The target was bacterial gamma-glutamyl phosphate reductase.

Target sequence: MMVGRMRVPIGVVCIIYESRPNVTADAAGLCLMAGNAVILKGGSEAIHSNMAIVSLLRQALTAEGLDPGAVTFIDNTQRTAVMELVKLEGLIDLIIPRGGEGLIRSVTENARVPVLKHYKGVCHVFVDAHADLMMAQDICFNAKVQRPGTCNAMETMLVDSAIAAEFLPPMAERFINASVELLGCPRTVALTPQVKPASEQDYYNEYLTLKLNIRVVDTLDEAIGHIATYSSNHTDTIVTDNYQRAMRFLREVDSAAVLVNASTRLNDGGQFGLGAEIGISTDKIHARGPMGIEELTCNKFIVFGNGQLRT

Starting minibinder sequence: SIFEEAREAARDSDLPGLRRLLREVEEAMASGDSSESMRFLRIFIKLLIYAAYAEEGGDEEEQEEVVDELLR

Predicted starting complex, target first:
Amino acid sequence: MMVGRMRVPIGVVCIIYESRPNVTADAAGLCLMAGNAVILKGGSEAIHSNMAIVSLLRQALTAEGLDPGAVTFIDNTQRTAVMELVKLEGLIDLIIPRGGEGLIRSVTENARVPVLKHYKGVCHVFVDAHADLMMAQDICFNAKVQRPGTCNAMETMLVDSAIAAEFLPPMAERFINASVELLGCPRTVALTPQVKPASEQDYYNEYLTLKLNIRVVDTLDEAIGHIATYSSNHTDTIVTDNYQRAMRFLREVDSAAVLVNASTRLNDGGQFGLGAEIGISTDKIHARGPMGIEELTCNKFIVFGNGQLRT
Amino acid sequence: SIFEEAREAARDSDLPGLRRLLREVEEAMASGDSSESMRFLRIFIKLLIYAAYAEEGGDEEEQEEVVDELLR
Repeated sequence: MMVGRMRVPIGVVCIIYESRPNVTADAAGLCLMAGNAVILKGGSEAIHSNMAIVSLLRQALTAEGLDPGAVTFIDNTQRTAVMELVKLEGLIDLIIPRGGEGLIRSVTENARVPVLKHYKGVCHVFVDAHADLMMAQDICFNAKVQRPGTCNAMETMLVDSAIAAEFLPPMAERFINASVELLGCPRTVALTPQVKPASEQDYYNEYLTLKLNIRVVDTLDEAIGHIATYSSNHTDTIVTDNYQRAMRFLREVDSAAVLVNASTRLNDGGQFGLGAEIGISTDKIHARGPMGIEELTCNKFIVFGNGQLRT
Repeated sequence: SIFEEAREAARDSDLPGLRRLLREVEEAMASGDSSESMRFLRIFIKLLIYAAYAEEGGDEEEQEEVVDELLR
């Protein structure tokens, strides 16, 4: 008798989103590549584009000799439609809300079906007092500039006050030469006059563009405290050569991915060798970290018998 | 992989890159690779191309032209 595990599709995945057309196309494609049927429910703002995407997808499936019934779109824009969808036990196997905190909360509170949550990406790099400053420049530049429109791009750079006067002027110049708009705390502005003043609200923002917040902090405790307040629990990095401070950051920062001396842009299923992904889960229970095709499947036990009986 | 390259190109709104990847898939299929995986990949890249045009706010004629191309 042989007992093993087999990865199989989850079944019917319902994606409820408030996002642009390419998010719809990417999500649908990834779910179908994992072998799921997919139900798509979008918001009213992009409904025509999303309906066109679904129509094209169904026509393309038919043209390829594949079942167009694998994709369903819910064109009802009423909020009550979402509340009904999230209660369809036995018809829907997993719900993935992709939107603001209000949508995610509403789905989570009302769902009778498992929910895989994805929050926005307010990611941080903390340049520690013990950082290699050239490495820190390269990491910070990559984390903001390489692909600023992704959820794992850096949105706030934290800098230890002990090295701020040495680090910030050349770092700010490098960002400005790459057309990055810089907002900063009063100490940042004092050291780098080209940086605009930031408000407290700015530190909550996910910019998804060449725009960056900067804050000078006095201690590792303040850096961790800032992340605890403003982070989306997505991806946060420390740059340091101090082992004890690195280990403390890894332990105390409550994010899906916590890195030492690496760009936040590395928190991606492809970069971690996981293949394709639909987003980064911050949920501690179902799956945490990069979500790829594997996270859109589940395991079952299989048995190859030869007439074995229980005795 | 072509799948990951296509997703990356779509995130960057790189239409020339997406069209190149579509040609690579179609050439592989013409050379005898007609697997279900390759058919899904072709559909996926075509869908990403349309989504990129839709995000650019192209007019209705341009969008119809893209749809006609994708369904050829």

All structures and outcomes were computed rather than measured, with the effect of each swap inferred from the predicted interface.

## Candidate 1: position 4

The first swap was Glu4 to Asp, in binder helix 1. The starting design had no reliable placement on the target, so Glu4 had no assignable contacts. The candidate ranked about the same, and the starting design remained the incumbent. Shortening the acidic side chain left the placement unresolved.

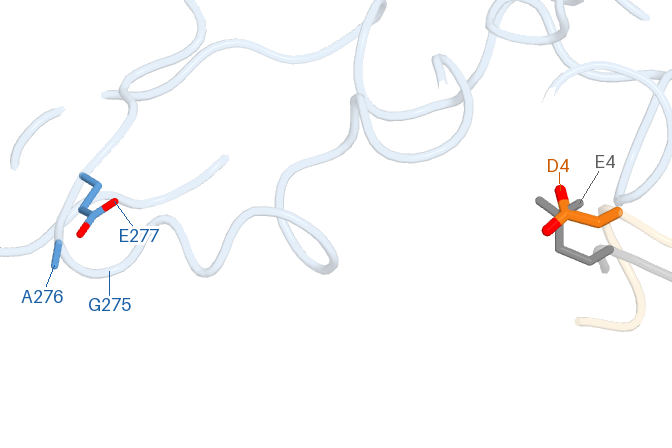
Binder Glu4 to Asp, with the old side chain in gray, the new one in orange and target Gly275, Ala276 and Glu277 in blue. Only one of the repeated predictions is pictured each time, with dashes for its possible hydrogen bonds; the text follows the consensus of the predictions, so the two can differ.

## Candidate 2: position 12

Asp12 to Val replaced another helix 1 acid, also without known partners, with a small hydrophobic residue. Predicted binding was essentially unchanged, and the swap was dropped. The complex remained too uncertain to interpret.

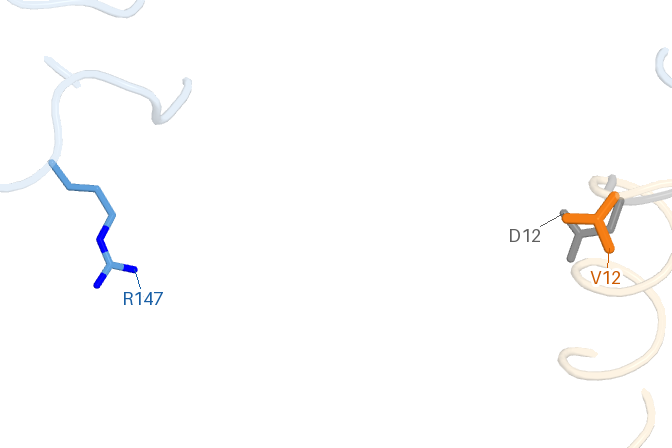
Binder Asp12 to Val, shown with target Arg147.

## Candidate 3: position 7

Arg7 to Lys kept the positive charge at a helix 1 position whose contacts were undefined. The candidate ranked lower than the incumbent. No dependable pose emerged to explain this, but charge alone apparently did not substitute for arginine.

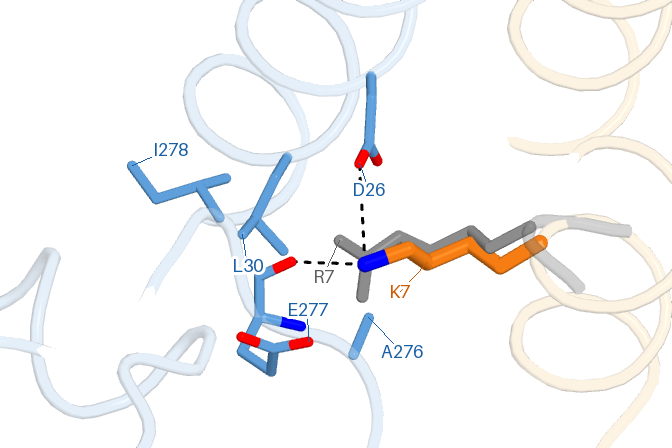
Binder Arg7 to Lys, with target Asp26, Leu30, Ala276, Glu277 and Ile278.

## Candidate 4: position 7

Arg7 to Asn put a short, neutral amide at the same unplaced position. This swap was predicted to weaken binding, so Arg7 stayed. Contacts again could not be assigned, although both results at this position suggested a need for arginine's reach or its guanidinium group, which can donate several hydrogen bonds.

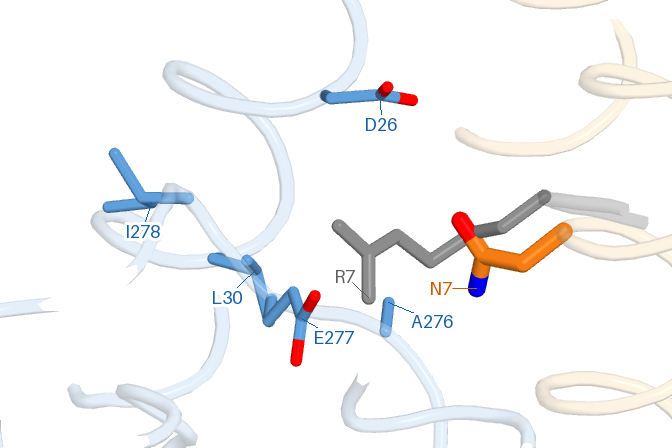
Binder Arg7 to Asn, with target Asp26, Leu30, Ala276, Glu277 and Ile278.

## Candidate 5: position 43

In binder helix 3, Ile43 to Val trimmed one carbon from a side chain with no established contacts. The candidate ranked higher and became the incumbent. The binder now took a defined pose, with Val43 against target Ala60, Leu61 and Glu64. The smaller residue may have let helix 3 settle against this target helix.

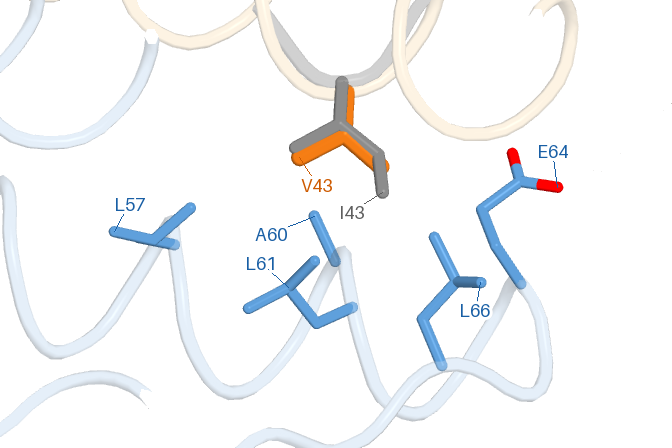
Binder Ile43 to Val, with target Leu57, Ala60, Leu61, Glu64 and Leu66.

## Candidate 6: position 42

Arg42 to Ile made the neighbouring binder position hydrophobic, where arginine had formed a salt bridge with target Glu64. Predicted binding weakened, and the incumbent stood. The candidate could no longer be placed reliably, suggesting that the charge pair helped orient the binder.

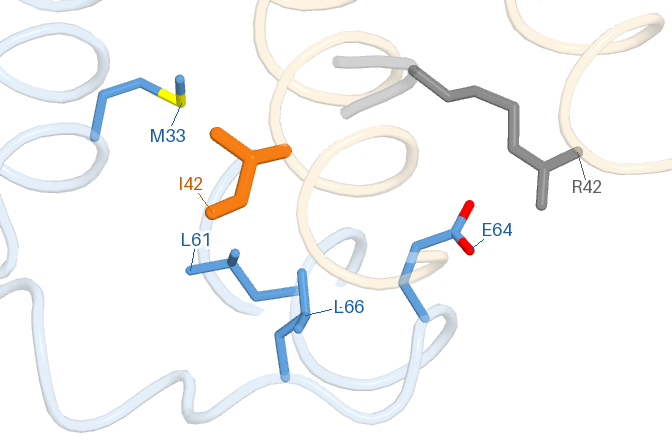
Binder Arg42 to Ile, laid onto the incumbent's pose, with target Met33, Leu61, Glu64 and Leu66.

## Candidate 7: position 47

Leu47 to Gly removed a helix 3 side chain that had rested against target Ala25, Ile53 and Leu57. The candidate ranked far higher and replaced the incumbent.

Gly47 only grazed target Ala25, Leu56 and Leu57, but packing shifted around it. Binder Leu48 gained contact with target Ala25, Ala51 with Ile53, and Val67 with Leu56. Meanwhile, binder Phe40 lost its packing with target Met33, Ala51 with Asn22, and Ala54 with Pro21. Glycine usually destabilizes a helix, so the gain suggested that leucine had acted as a wedge, keeping its neighbours from a better fit.

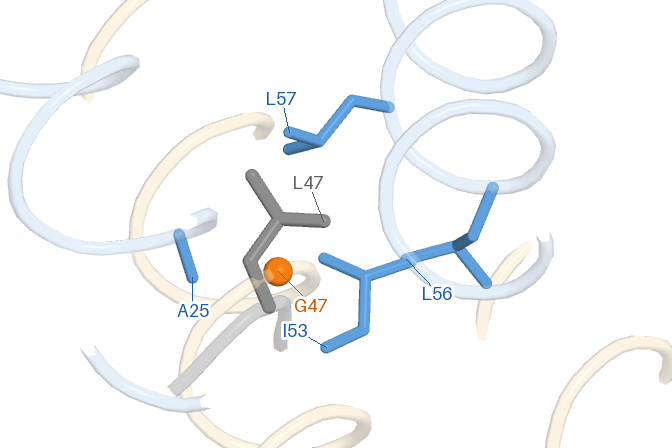
Binder Leu47 to Gly, with target Ala25, Ile53, Leu56 and Leu57.

## Candidate 8: positions 12, 42 and 44

Three swaps came together: Asp12 to Glu, Arg42 to Ala and Phe44 to Met. Binder Asp12 had brushed target Arg147, Arg42 had paired with target Glu64, and Phe44 had covered target Asp26 and Gly29. The combination was predicted to weaken binding and was discarded.

Glu12 had no stable partner, Ala42 scarcely reached target Glu64, and Met44 retained only target Gly29, while binder Leu48 gained packing against target Asp26. The lost salt bridge was a plausible cause, consistent with candidate 6, but no swap was isolated.

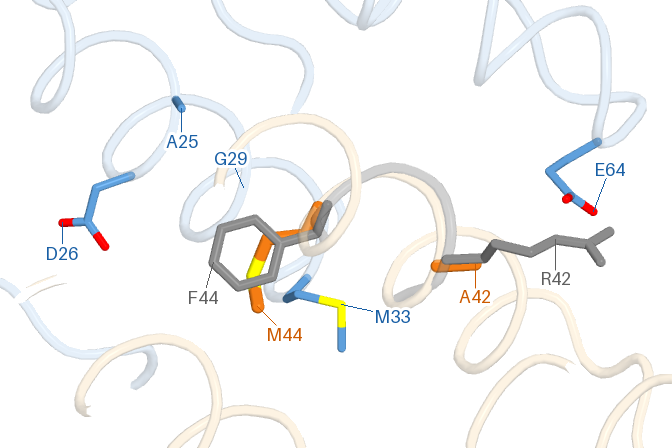
Binder Phe44 to Met and Arg42 to Ala, with target Ala25, Asp26, Gly29, Met33 and Glu64.

## Candidate 9: positions 10, 40 and 64

This candidate combined Ala10 to Gly, Phe40 to Val and, in the binder's own helix 4, Glu64 to Lys. Of the old residues, only Phe40 had consistently touched the target, at Leu32, Leu61 and Leu66. The candidate ranked higher, and all three swaps passed into the incumbent.

Gly10 formed a backbone hydrogen bond to target Asn22, Val40 lay against target Leu32 and Met33, and Lys64 made no lasting contact. Binder Glu55 stopped packing against target Asn22. The new hydrogen bond or the repacking at position 40 may have helped, but the contributions could not be separated.

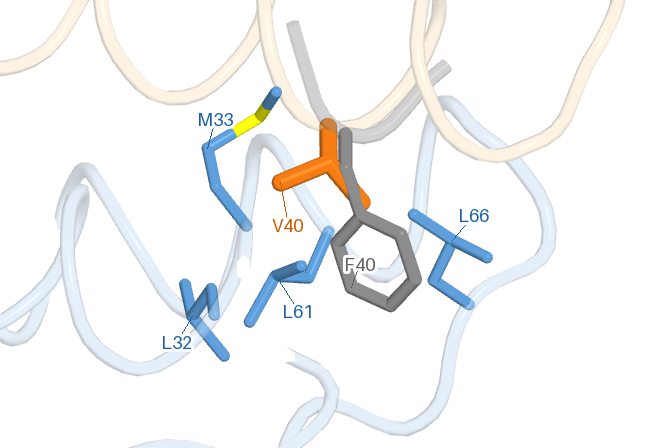
Binder Phe40 to Val, with target Leu32, Met33, Leu61 and Leu66.

## Candidate 10: position 55

Glu55 to Ala removed a helix 3 carboxylate that had formed a salt bridge with target Arg20 and a hydrogen bond to the backbone of target Asn22. The ranking hardly moved, and the incumbent kept Glu55. Ala55 made no persistent contact, so those polar bonds may have done little more than repay the cost of shedding water.

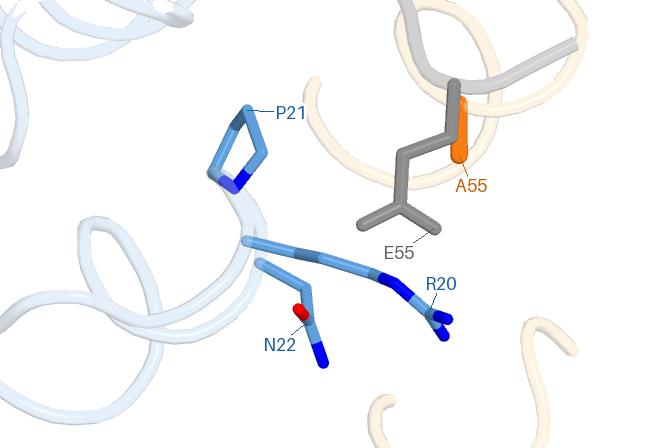
Binder Glu55 to Ala, with target Arg20, Pro21 and Asn22.

## Candidate 11: position 40

Val40 to Leu enlarged the binder side chain lying against target Leu32 and Met33. The candidate ranked about level with the incumbent and was not adopted. Leu40 kept both contacts and reached target Leu66, while binder Glu55 gained packing against target Pro21 and Asn22. The hydrophobic patch seemed to accept either aliphatic residue, with no evident reward for the extra contact.

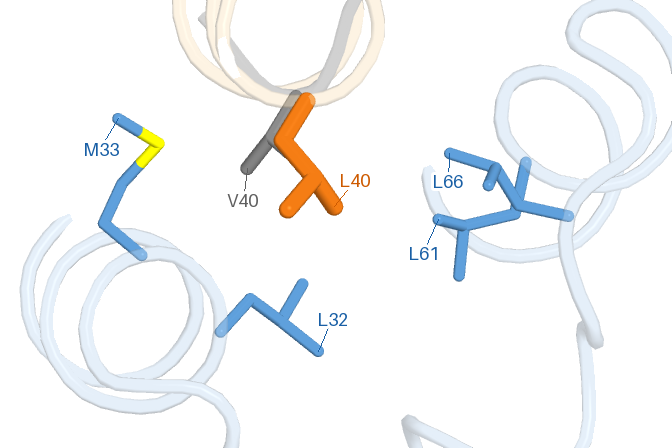
Binder Val40 to Leu, with target Leu32, Met33, Leu61 and Leu66.

## Candidate 12: position 48

Leu48 to Arg introduced a charge where binder helix 3 met target Ala25. The swap was predicted to weaken binding and was not kept. Arg48 packed against target Ala25 and Asp26, hydrogen-bonded to Asn22 and formed a salt bridge with Asp26. Binder Phe3 and Arg7 also gained packing, against target Gly29 and Ala276 respectively. These additions did not explain the decline, though burying a bulky charged group may have cost more than they returned.

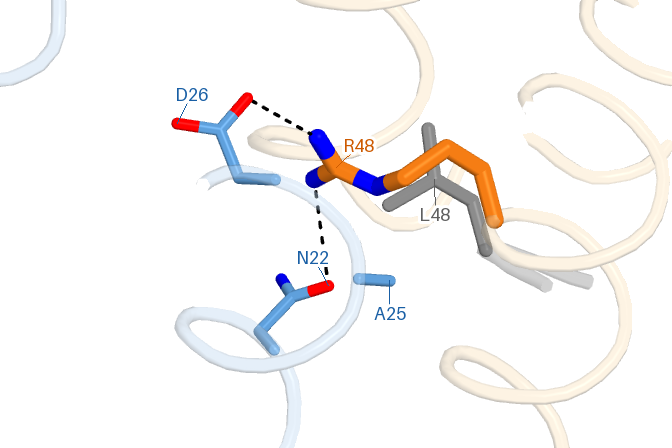
Binder Leu48 to Arg, with target Asn22, Ala25 and Asp26.

## Candidate 13: position 44

Phe44 to Asp exchanged the binder ring covering target Asp26 and Gly29 for a short acid. Predicted binding stayed about the same, and Phe44 was retained. Asp44 still touched target Gly29, and binder Arg7 gained packing against target Ala276. The ring thus appeared dispensable, making its loss a less likely explanation for candidate 8.

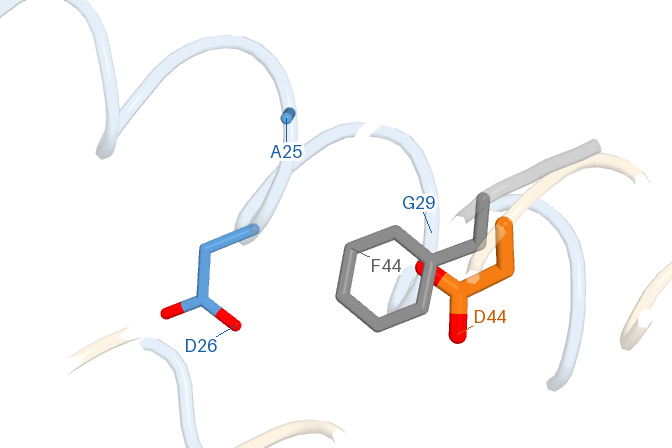
Binder Phe44 to Asp, with target Ala25, Asp26 and Gly29.

## Candidate 14: position 39

Arg39 to Asp reversed a charge in binder helix 3. The arginine had lain along target Glu64 and Leu66 and hydrogen-bonded to the backbone of that glutamate. The candidate ranked far lower, leaving the incumbent in place. Asp39 still touched target Glu64 but lost the hydrogen bond and the Leu66 contact. Repulsion between the two nearby acids probably compounded those losses.

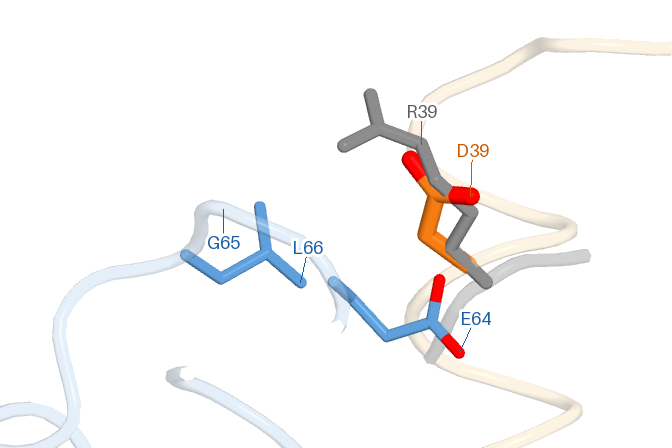
Binder Arg39 to Asp, with target Glu64, Gly65 and Leu66.

## Overall design and target preferences

Candidate 9 was the best design and ranked far higher than the start, with a confidently predicted interface. It carried Ala10 to Gly, Phe40 to Val, Ile43 to Val, Leu47 to Gly and Glu64 to Lys.

Final sequence: SIFEEAREAGRDSDLPGLRRLLREVEEAMASGDSSESMRVLRVFIKGLIYAAYAEEGGDEEEQKEVVDELLR

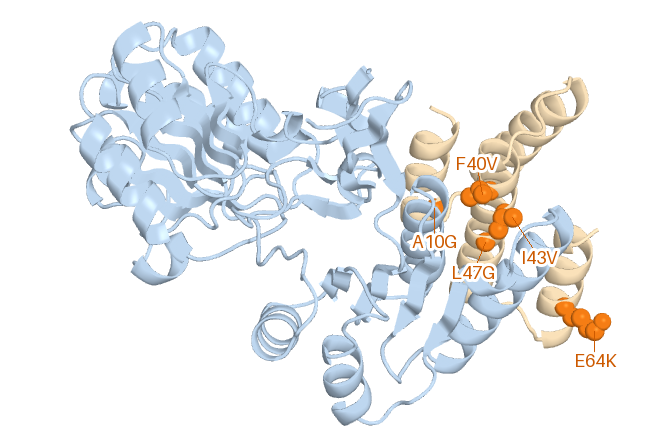
The final complex, with the target in pale blue, the binder in pale orange and the side chains that differ from the start as orange spheres.

The predictions favored small residues where binder helix 3 met the target's hydrophobic helices: valine at 43 and, above all, glycine at 47. Valine and leucine served about equally at 40, and leucine was preferred to arginine at 48. Beside target Glu64, they favored arginine at both 39 and 42. The side chains of binder Phe44 and Glu55 mattered less than their contacts implied.

Arginine was also preferred at binder position 7, although this was tested only before a pose emerged. In the final model it paired with target Asp26 and hydrogen-bonded to the backbone of target Glu277. Other hydrophobic contacts were modelled but never varied, including binder Phe3 against target Leu30 and Met33, and binder Tyr50, Val67, Leu70 and Leu71 around target Leu56.

The predictions disfavored an acid at binder position 39, loss of the salt bridge at 42, leucine's bulk at 47, a large charged residue at 48, and lysine or asparagine at 7. Overall, they favored a close helical fit flanked by complementary charges over simply adding contacts.